Shaping a minibinder against 6-carboxy-5,6,7,8-tetrahydropterin synthase

Our target was 6-carboxy-5,6,7,8-tetrahydropterin synthase from an unclassified member of the Planctomycetota, possibly just one domain of it. The site combined short stretches of strand with neighbouring loops and the edge of a helix.

The target sequence: MFELTHRLEFSAAHRLHAESLSDEENARLYGPCNRLHGHNYVLDVTVRGPIDPTTGMVMDLNVLAGLMRARVFDELDHRNLEQDVPWLAGTITTAENVAAVIWERLAPELEGRLQRVRLFESASNFVEYYGP

The starting binder, a miniprotein of 74 residues: MVVFRDPDGDTFEVDREVFEEDRAFHLSVLNAFAGLRRRVDGDDLVFEFADPADAESYADFFEVFYGEPERHRR

Co-folded model of the target and the binder:
């Protein structure tokens, strides 16, 4: 079995805000992150499988890259996440939740091969999600 | 130019072309700030923040994506 990873980068703005908490509680809990700010995100999507003996590939990298561009980059890049992205509306846009929703968007098109979503908010901070 | 002013009179400026290239993104971000005022002053587009912290938040956002904006103290 092999793992195949494609990486892309996108830039977006957001804030962290929980609707169940008061404004004071949100400010205390999230601090500066409760105010609008931006990240240069790095997204790694990993698929896993055997090499197809006919093609010599786990999966066509161009197909994986195209799905990531269409389902993630084109919809998130240069967007205010919880304001402009319908499938993130009402979500607390932590890296964890964003990674989980990205998984949900990609998984149906990857035919059970999706292994990992890794999302960096910065060079130092990332999350990894291995599916439900 | 696009000029951003805080309540204390301090300003920072960004190239009109840089702003206009991603206009929808900038406006979405700016619309998140309460009390923001917008006007035209000659060839300049001017945004006036009601809260100095919001002006700093936007300047920090801008720097992440576009590099340091030009600042002027009044």
């Amino acid at each position: 079995m092999f793992e195949l990873t494609h990486r892309l980068e996108f830039s977006a703005a957001h804030r962290l805000h929980a609707e169940s908490l008061s404004d004071e509680e949100n400010a205390r809990l999230y601090g500066p992150c409760n105010r609008l700010h931006g990240h240069n995100y790095v997204l790694d999507v990993t698929v896993r499988g055997p090499i197809d003996p006919t093609t010599g590939m786990v999966m066509d990298l161009n197909v994986l890259a195209g799905l990531m561009r269409a389902r993630v980059f084109d919809e998130l890049d240069h967007r205010n996440l919880e304001q402009d992205v319908p499938w993130l509306a009402g979500t607390i846009t932590t890296a964890e939740n964003v990674a989980a929703v990205i998984w949900e968007r990609l998984a149906p098109e990857l035919e059970g091969r999706l292994q990992r979503v890794r999302l960096f908010e910065s060079a130092s901070n990332f999350v990894e999600y291995y599916g439900p | 130019m696009v000029v951003f002013r805080d309540p204390d009179g301090d300003t920072f400026e960004v190239d009109r072309e840089v702003f206009e290239e991603d206009r929808a993104f900038h406006l979405s971000v700016l619309n998140a700030f309460a009390g923001l005022r917008r006007r035209v002053d000659g060839d300049d587009l001017v945004f006036e923040f009601a809260d100095p912290a919001d002006a700093e938040s936007y300047a920090d956002f801008f720097e992440v994506f576009y590099g340091e904006p030009e600042r002027h103290r009044r």

Every structure and outcome here was computed, so all of them are predictions rather than measurements.

On the target, the strands supplied Ser11 to Ala13 and His37 to Asn40, the loops Arg35, Leu36 and His78 to Asn80, and the helix Asp84. The binder faced them mainly with its second and third helices. Each variant was built on the running best, initially the starting design, and compared with it.

We began with tyrosine in place of Phe65, a third-helix residue that rested against the target's Ser11, Gly38 and His39. The variant ranked lower, and no reliable complex emerged. Tyrosine adds only a hydroxyl, so this spot probably disfavoured extra length or a polar tip.

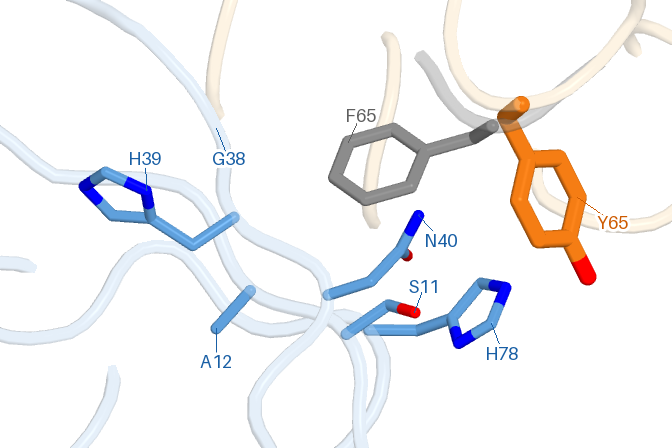
Tyrosine in place of Phe65, overlaid on the earlier pose near target Ser11, Gly38 and His39, with the old side chain gray, the new one orange and target residues blue. In every panel, a dashed line is a polar contact in that particular model; the text counts only contacts that most of the models share.

Next came glutamine in place of Phe25 together with isoleucine in place of Phe65. From the second helix, Phe25 had lain against the target's Ala12, Ala13, His78 and Arg79, while Phe65 met the strands. The predicted effect was negative, and the binder's placement became uncertain. Removing both rings may have cost too much packing, but neither replacement could be blamed individually.

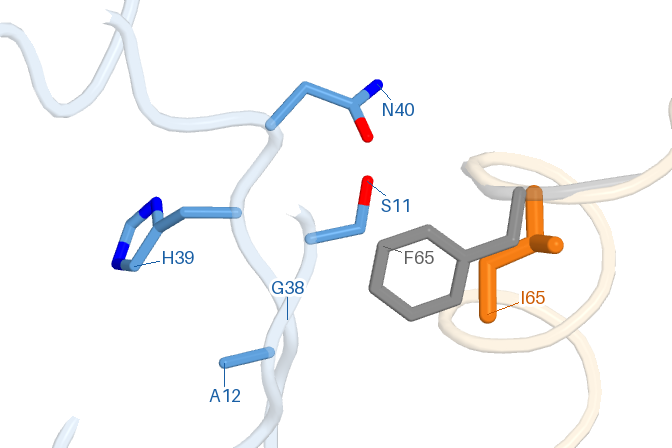
Isoleucine in place of Phe65, overlaid on the earlier pose near target Ser11, Gly38 and His39.

We then tried alanine in place of Ser57, which only grazed the target's Arg35 and Leu36 from the third helix. The ranking was essentially unchanged, and the starting design stayed. Alanine grazed the same residues, suggesting that the hydroxyl contributed little here.

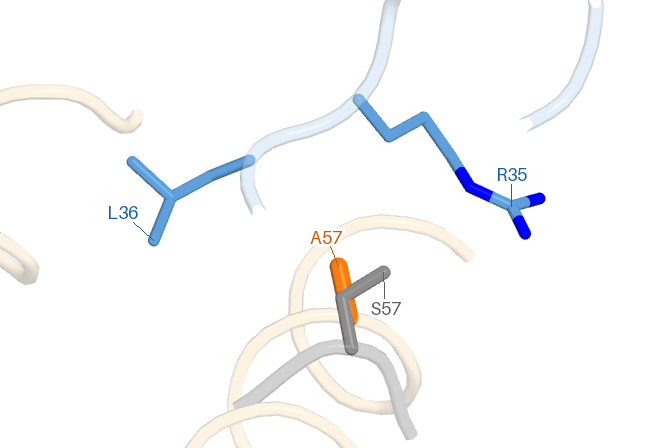
Alanine in place of Ser57, beside target Arg35 and Leu36.

Another variant had glutamine in place of Phe65, the ring against target Ser11, Gly38 and His39. Predicted binding was weaker, with no dependable binding arrangement. An amide is costly to bury without hydrogen-bond partners, so this result, like the tyrosine one, hinted at a preference for a nonpolar side chain.

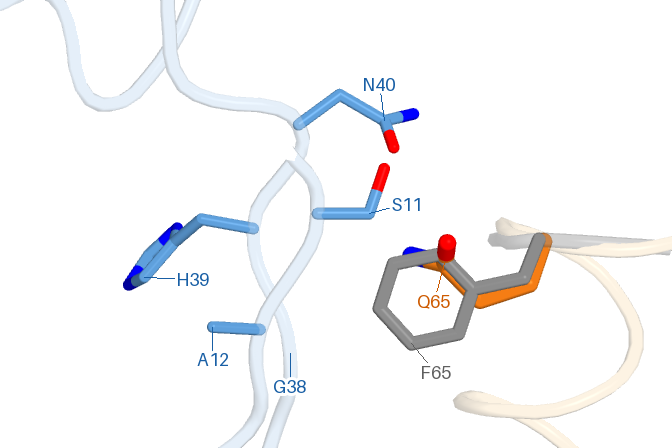
Glutamine in place of Phe65, overlaid on the earlier pose near target Ser11, Gly38 and His39.

With tyrosine in place of Ser57, a large ring took over the light contact with the target's Arg35 and Leu36. This variant ranked lower and could not be placed with confidence. Since alanine had been tolerated, the likely problem was too much bulk beside the target's loop.

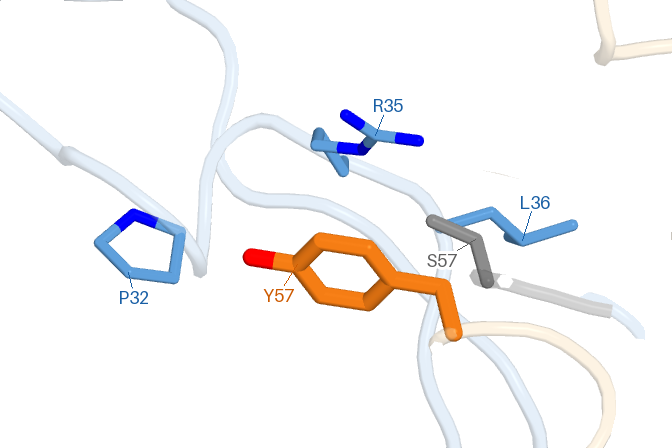
Tyrosine in place of Ser57, near target Pro32, Arg35 and Leu36.

We next put asparagine in place of Phe25, which spanned target Ala12, Ala13, His78 and Arg79. The modelled interface deteriorated, leaving no trustworthy pose. This replacement stood alone, so the loss belonged to position 25. A short, polar side chain presumably could not cover the alanine methyls and the flanks of histidine and arginine as the ring had.

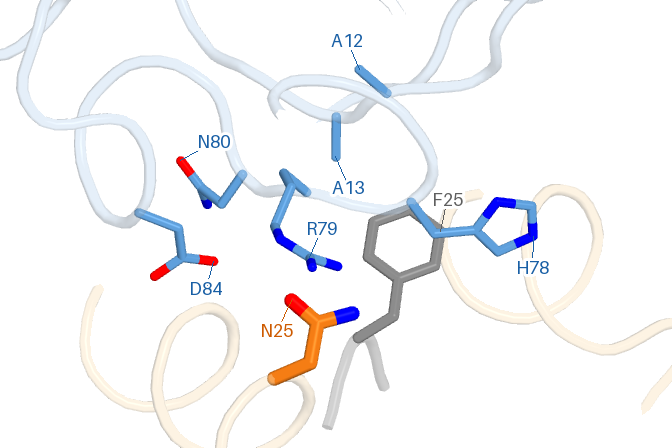
Asparagine in place of Phe25, near target Ala12, Ala13, His78 and Arg79.

Glutamate in place of Phe25 was then paired with valine in place of Ala53. The ring had covered that same patch, while Ala53, in the third helix, merely brushed the target's Arg35. The pair ranked lower and gave no settled complex. One might have hoped for a salt bridge to target Arg79, but a charge plausibly made a poor substitute for packing. Valine, a modest helix former, may also have contributed.

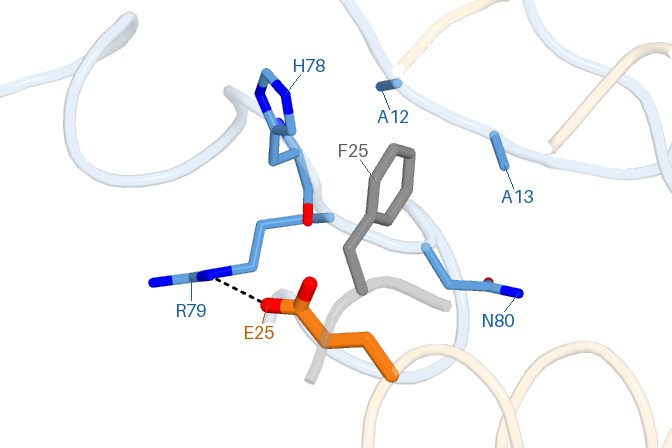
Glutamate in place of Phe25, near target Ala12, Ala13, His78 and Arg79.

The same positions, at the His78 patch and beside Arg35 of the target, then received serine in place of Phe25 and proline in place of Ala53. Predicted binding weakened, and the docking was unreliable. Serine would leave most of the ring's space empty, and proline can disturb a helix, so either could have been responsible.

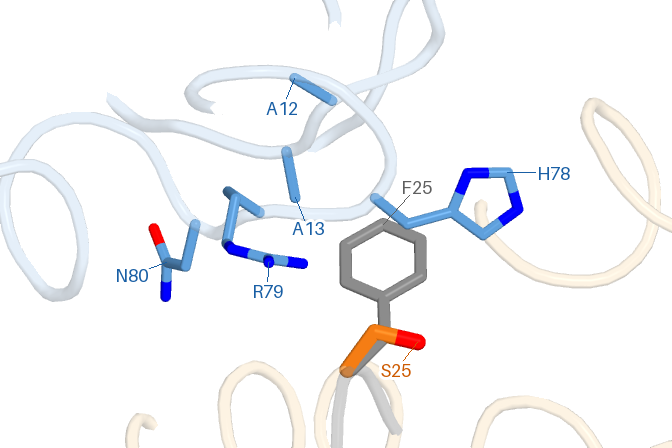
Serine in place of Phe25, overlaid on the earlier pose near target Ala12, Ala13, His78 and Arg79.

In a binder loop, we tried leucine in place of Asp22, which leaned on the target's His78. The predicted effect was negative, without a credible pose to inspect. Aspartate can accept a hydrogen bond from histidine and can steady the backbone just before a helix, and leucine may have forfeited either role.

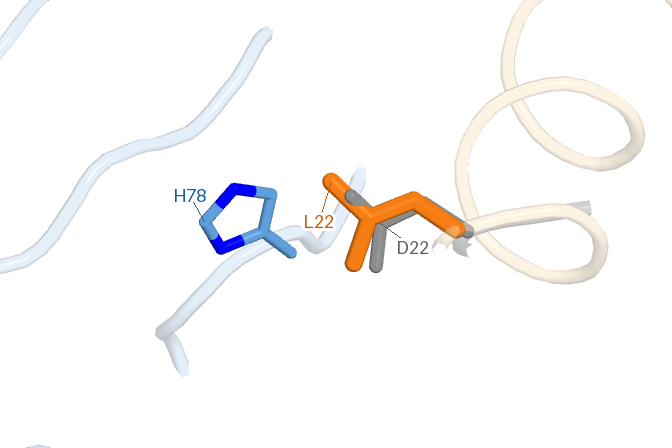
Leucine in place of Asp22, beside target His78.

Then came serine in place of Ala32, a second-helix residue with no consistent target contact. The variant ranked higher and became the running best. Serine lightly touched the target's Leu36, Asn80 and Gln83. A small hydroxyl may suit this partly polar rim, although such faint contacts did not fully explain the gain.

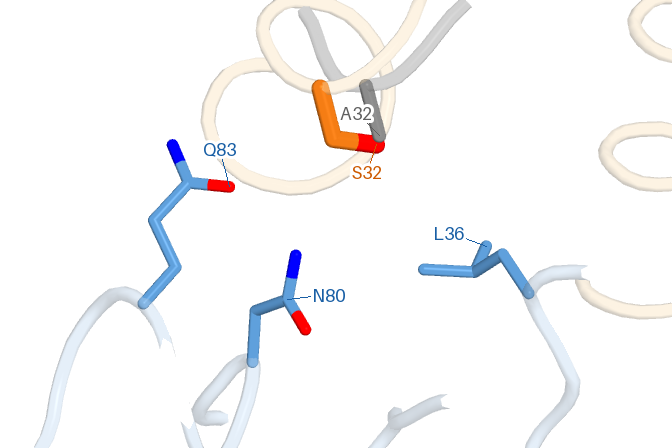
Serine in place of Ala32, near target Leu36, Asn80 and Gln83.

On that background we combined methionine in place of Phe33 with alanine in place of Val64. Phe33 pressed on the target's Leu36 from a loop, and Val64, in the third helix, now skimmed target Gly38 and Asn40. The modelled interface deteriorated. Methionine only grazed Leu36, and alanine kept just a faint touch on Asn40. Binder Asp22 gained a hydrogen bond to target His78, but this apparently did not offset the thinner nonpolar contact. The two replacements were not tested separately.

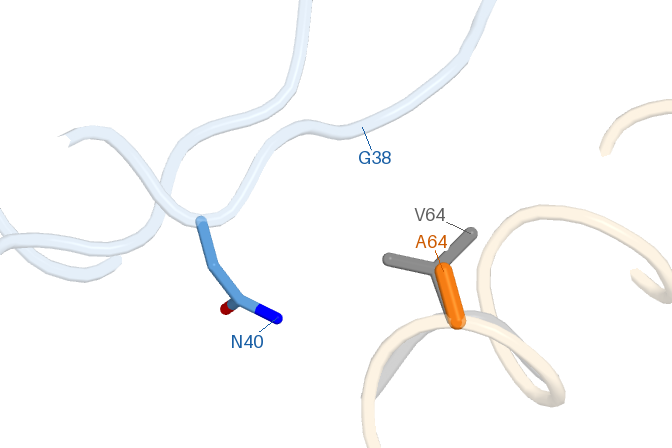
Alanine in place of Val64, near target Gly38 and Asn40.

Next was alanine in place of Ser28, which hydrogen-bonded from the second helix to the target's Asp84. Predicted binding was far weaker, and no convincing complex remained. Only a hydroxyl had been removed, which strongly suggested that its bond to the carboxylate helped to hold the binder in position.

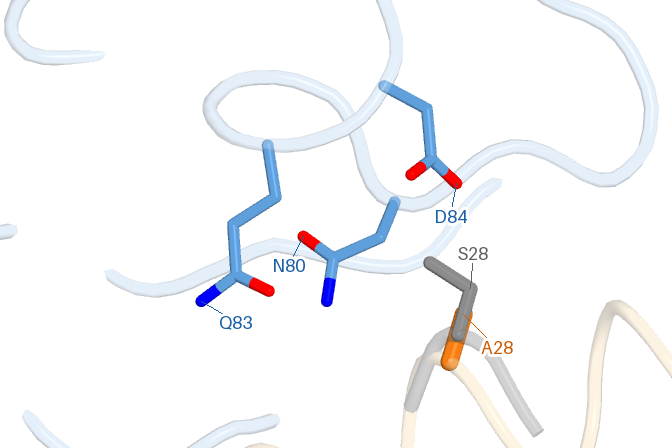
Alanine in place of Ser28, near target Asn80, Gln83 and Asp84.

We also tried arginine in place of Ser57, which in the running best formed a hydrogen bond to the target's Arg35. This ranked much lower, with the binder's position left in doubt. A long, positive side chain would probably both crowd and repel Arg35, consistent with alanine being tolerated here and tyrosine not.

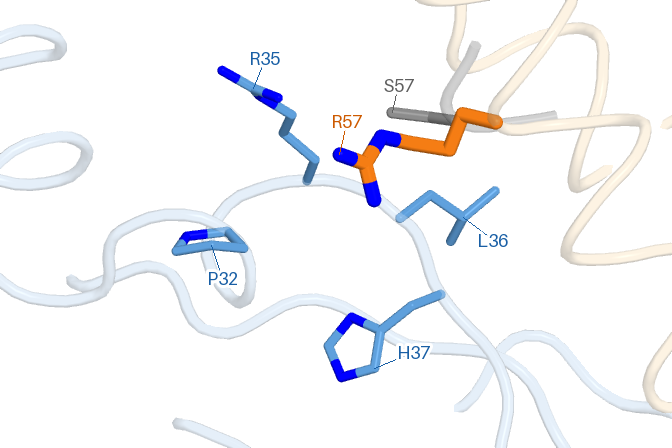
Arginine in place of Ser57, near target Pro32, Arg35, Leu36 and His37.

Another variant carried asparagine in place of Asp10, a second-strand residue with no lasting target contact, and alanine in place of Ser32, which lightly touched target Leu36, Asn80 and Gln83. The predicted effect was negative. Asn10 likewise made no stable contact, and alanine brushed only Asn80. Undoing the earlier serine gain was the simplest explanation, though position 10 could not be excluded.

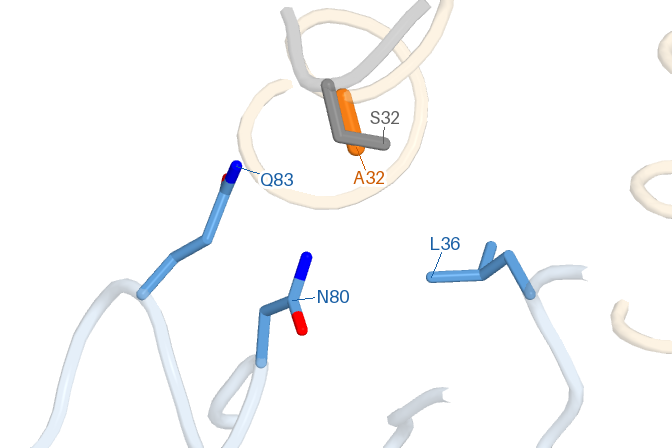
Alanine in place of Ser32, near target Leu36, Asn80 and Gln83.

In the third helix we put methionine in place of Phe61, which sat against the target's Ala13 and Leu36. The modelled interface improved, and this became the running best. Methionine packed against Ala13 alone, but contacts shifted elsewhere. Binder Val29 settled on target Asn80, binder Asp51 formed a salt bridge with Arg35, and binder Tyr66 hydrogen-bonded to His78. Meanwhile the binder's Phe25 lost its packing on Ala12, and its Phe65 that on Asn40. A slimmer, more flexible nonpolar side chain may have let the helices seat differently.

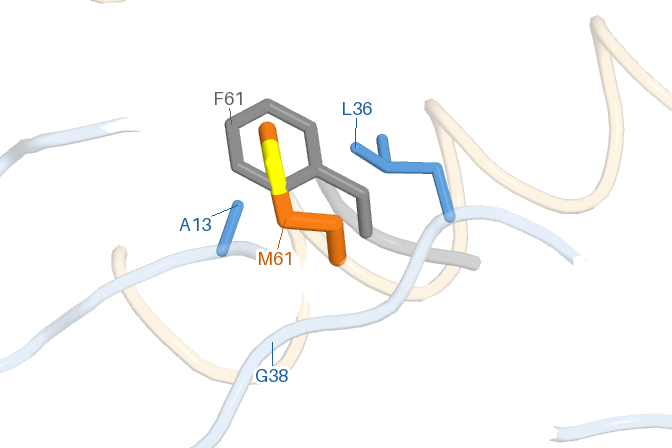
Methionine in place of Phe61, near target Ala13, Leu36 and Gly38.

We then combined glutamate in place of Val40 with isoleucine in place of Phe65. Val40, in the binder's third strand, had no regular target contact, while Phe65 now covered target Ser11, Ala12, Gly38 and His39. Predicted binding was stronger, and both replacements joined the running best. Glu40 also made no regular contact, and Ile65 nestled against Ser11, Ala12 and His78. Binder Met61 moved from Ala13 to the target's Leu36 and His37, and the salt bridge from binder Asp51 disappeared. A compact nonpolar residue at 65 plausibly fitted well, but the credit belonged to the pair. The result also hinted that the earlier isoleucine variant had suffered from losing Phe25, although the backgrounds differed.

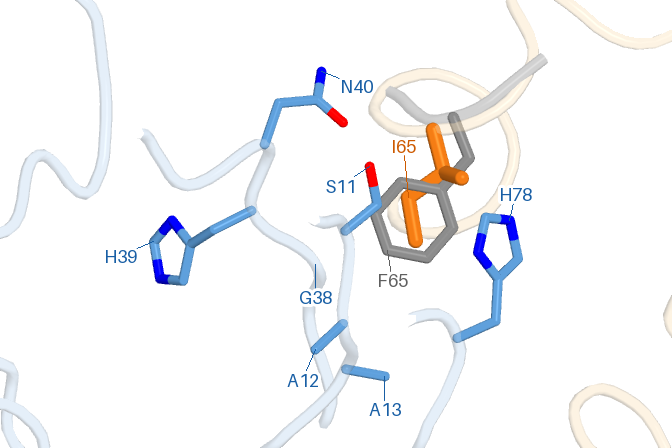
Isoleucine in place of Phe65, near target Ser11, Ala12, Gly38, His39 and His78.

Leucine in place of Ile65 changed the branching of the side chain against target Ser11, Ala12 and His78. The predicted effect was about neutral, so isoleucine stayed. Leucine lay against Ser11 and Gly38, suggesting that nonpolar character mattered more here than exact shape.

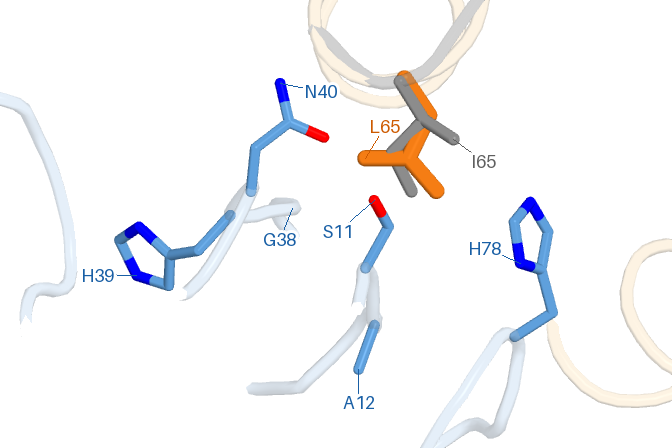
Leucine in place of Ile65, near target Ser11, Ala12, Gly38 and His78.

We paired tyrosine in place of Phe25, then resting on target Ala13, His78 and Arg79, with serine in place of Ala53, which brushed target Arg35. The variant ranked far lower. Both new residues kept their predecessors' partners, so the contacts did not explain the drop. A poorly accommodated hydroxyl at 25 or a less stable helix at 53 was possible.

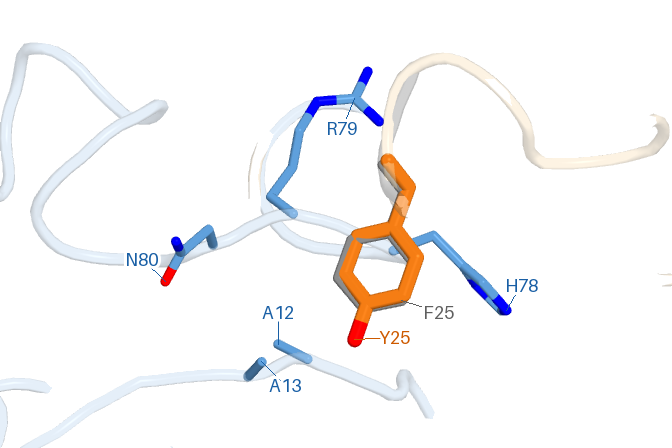
Tyrosine in place of Phe25, near target Ala13, His78 and Arg79.

The best design overall therefore carried Ser32, Glu40, Met61 and Ile65. It ranked far higher than the start, and its interface was predicted with confidence.

Its sequence: MVVFRDPDGDTFEVDREVFEEDRAFHLSVLNSFAGLRRREDGDDLVFEFADPADAESYADMFEVIYGEPERHRR

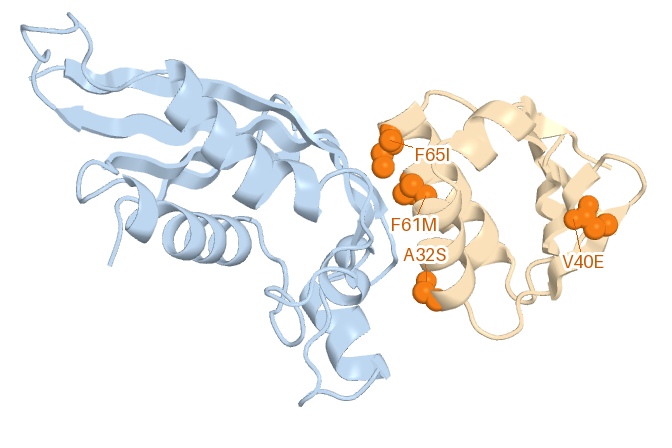
The whole final complex, with the target pale blue, the binder pale orange and the side chains that differ from the start as orange spheres.

So what did this target want from a binder? On the second helix, the predictions favoured phenylalanine at 25, against target Ala13, His78 and Arg79, and serine at 28, hydrogen-bonded to Asp84. They preferred serine to alanine at 32 and aspartate to leucine at 22, beside target His78. Binder Val29 and Phe33 supplied nonpolar cover for target Leu36.

On the third helix, they favoured flexible methionine at 61, against target Leu36 and His37, and a nonpolar residue such as isoleucine or leucine at 65, by target Ser11. Position 57 needed to stay small beside target Arg35, which also formed a salt bridge with binder Asp54. Binder Val64 met target His39 and made a backbone hydrogen bond to Asn40, while binder Tyr66 packed on and hydrogen-bonded to His78, though these residues' separate contributions were untested. The predictions argued against polar replacements at 25 or 65, against bulk at 57, especially with a positive charge, and against removing the hydroxyl at 28.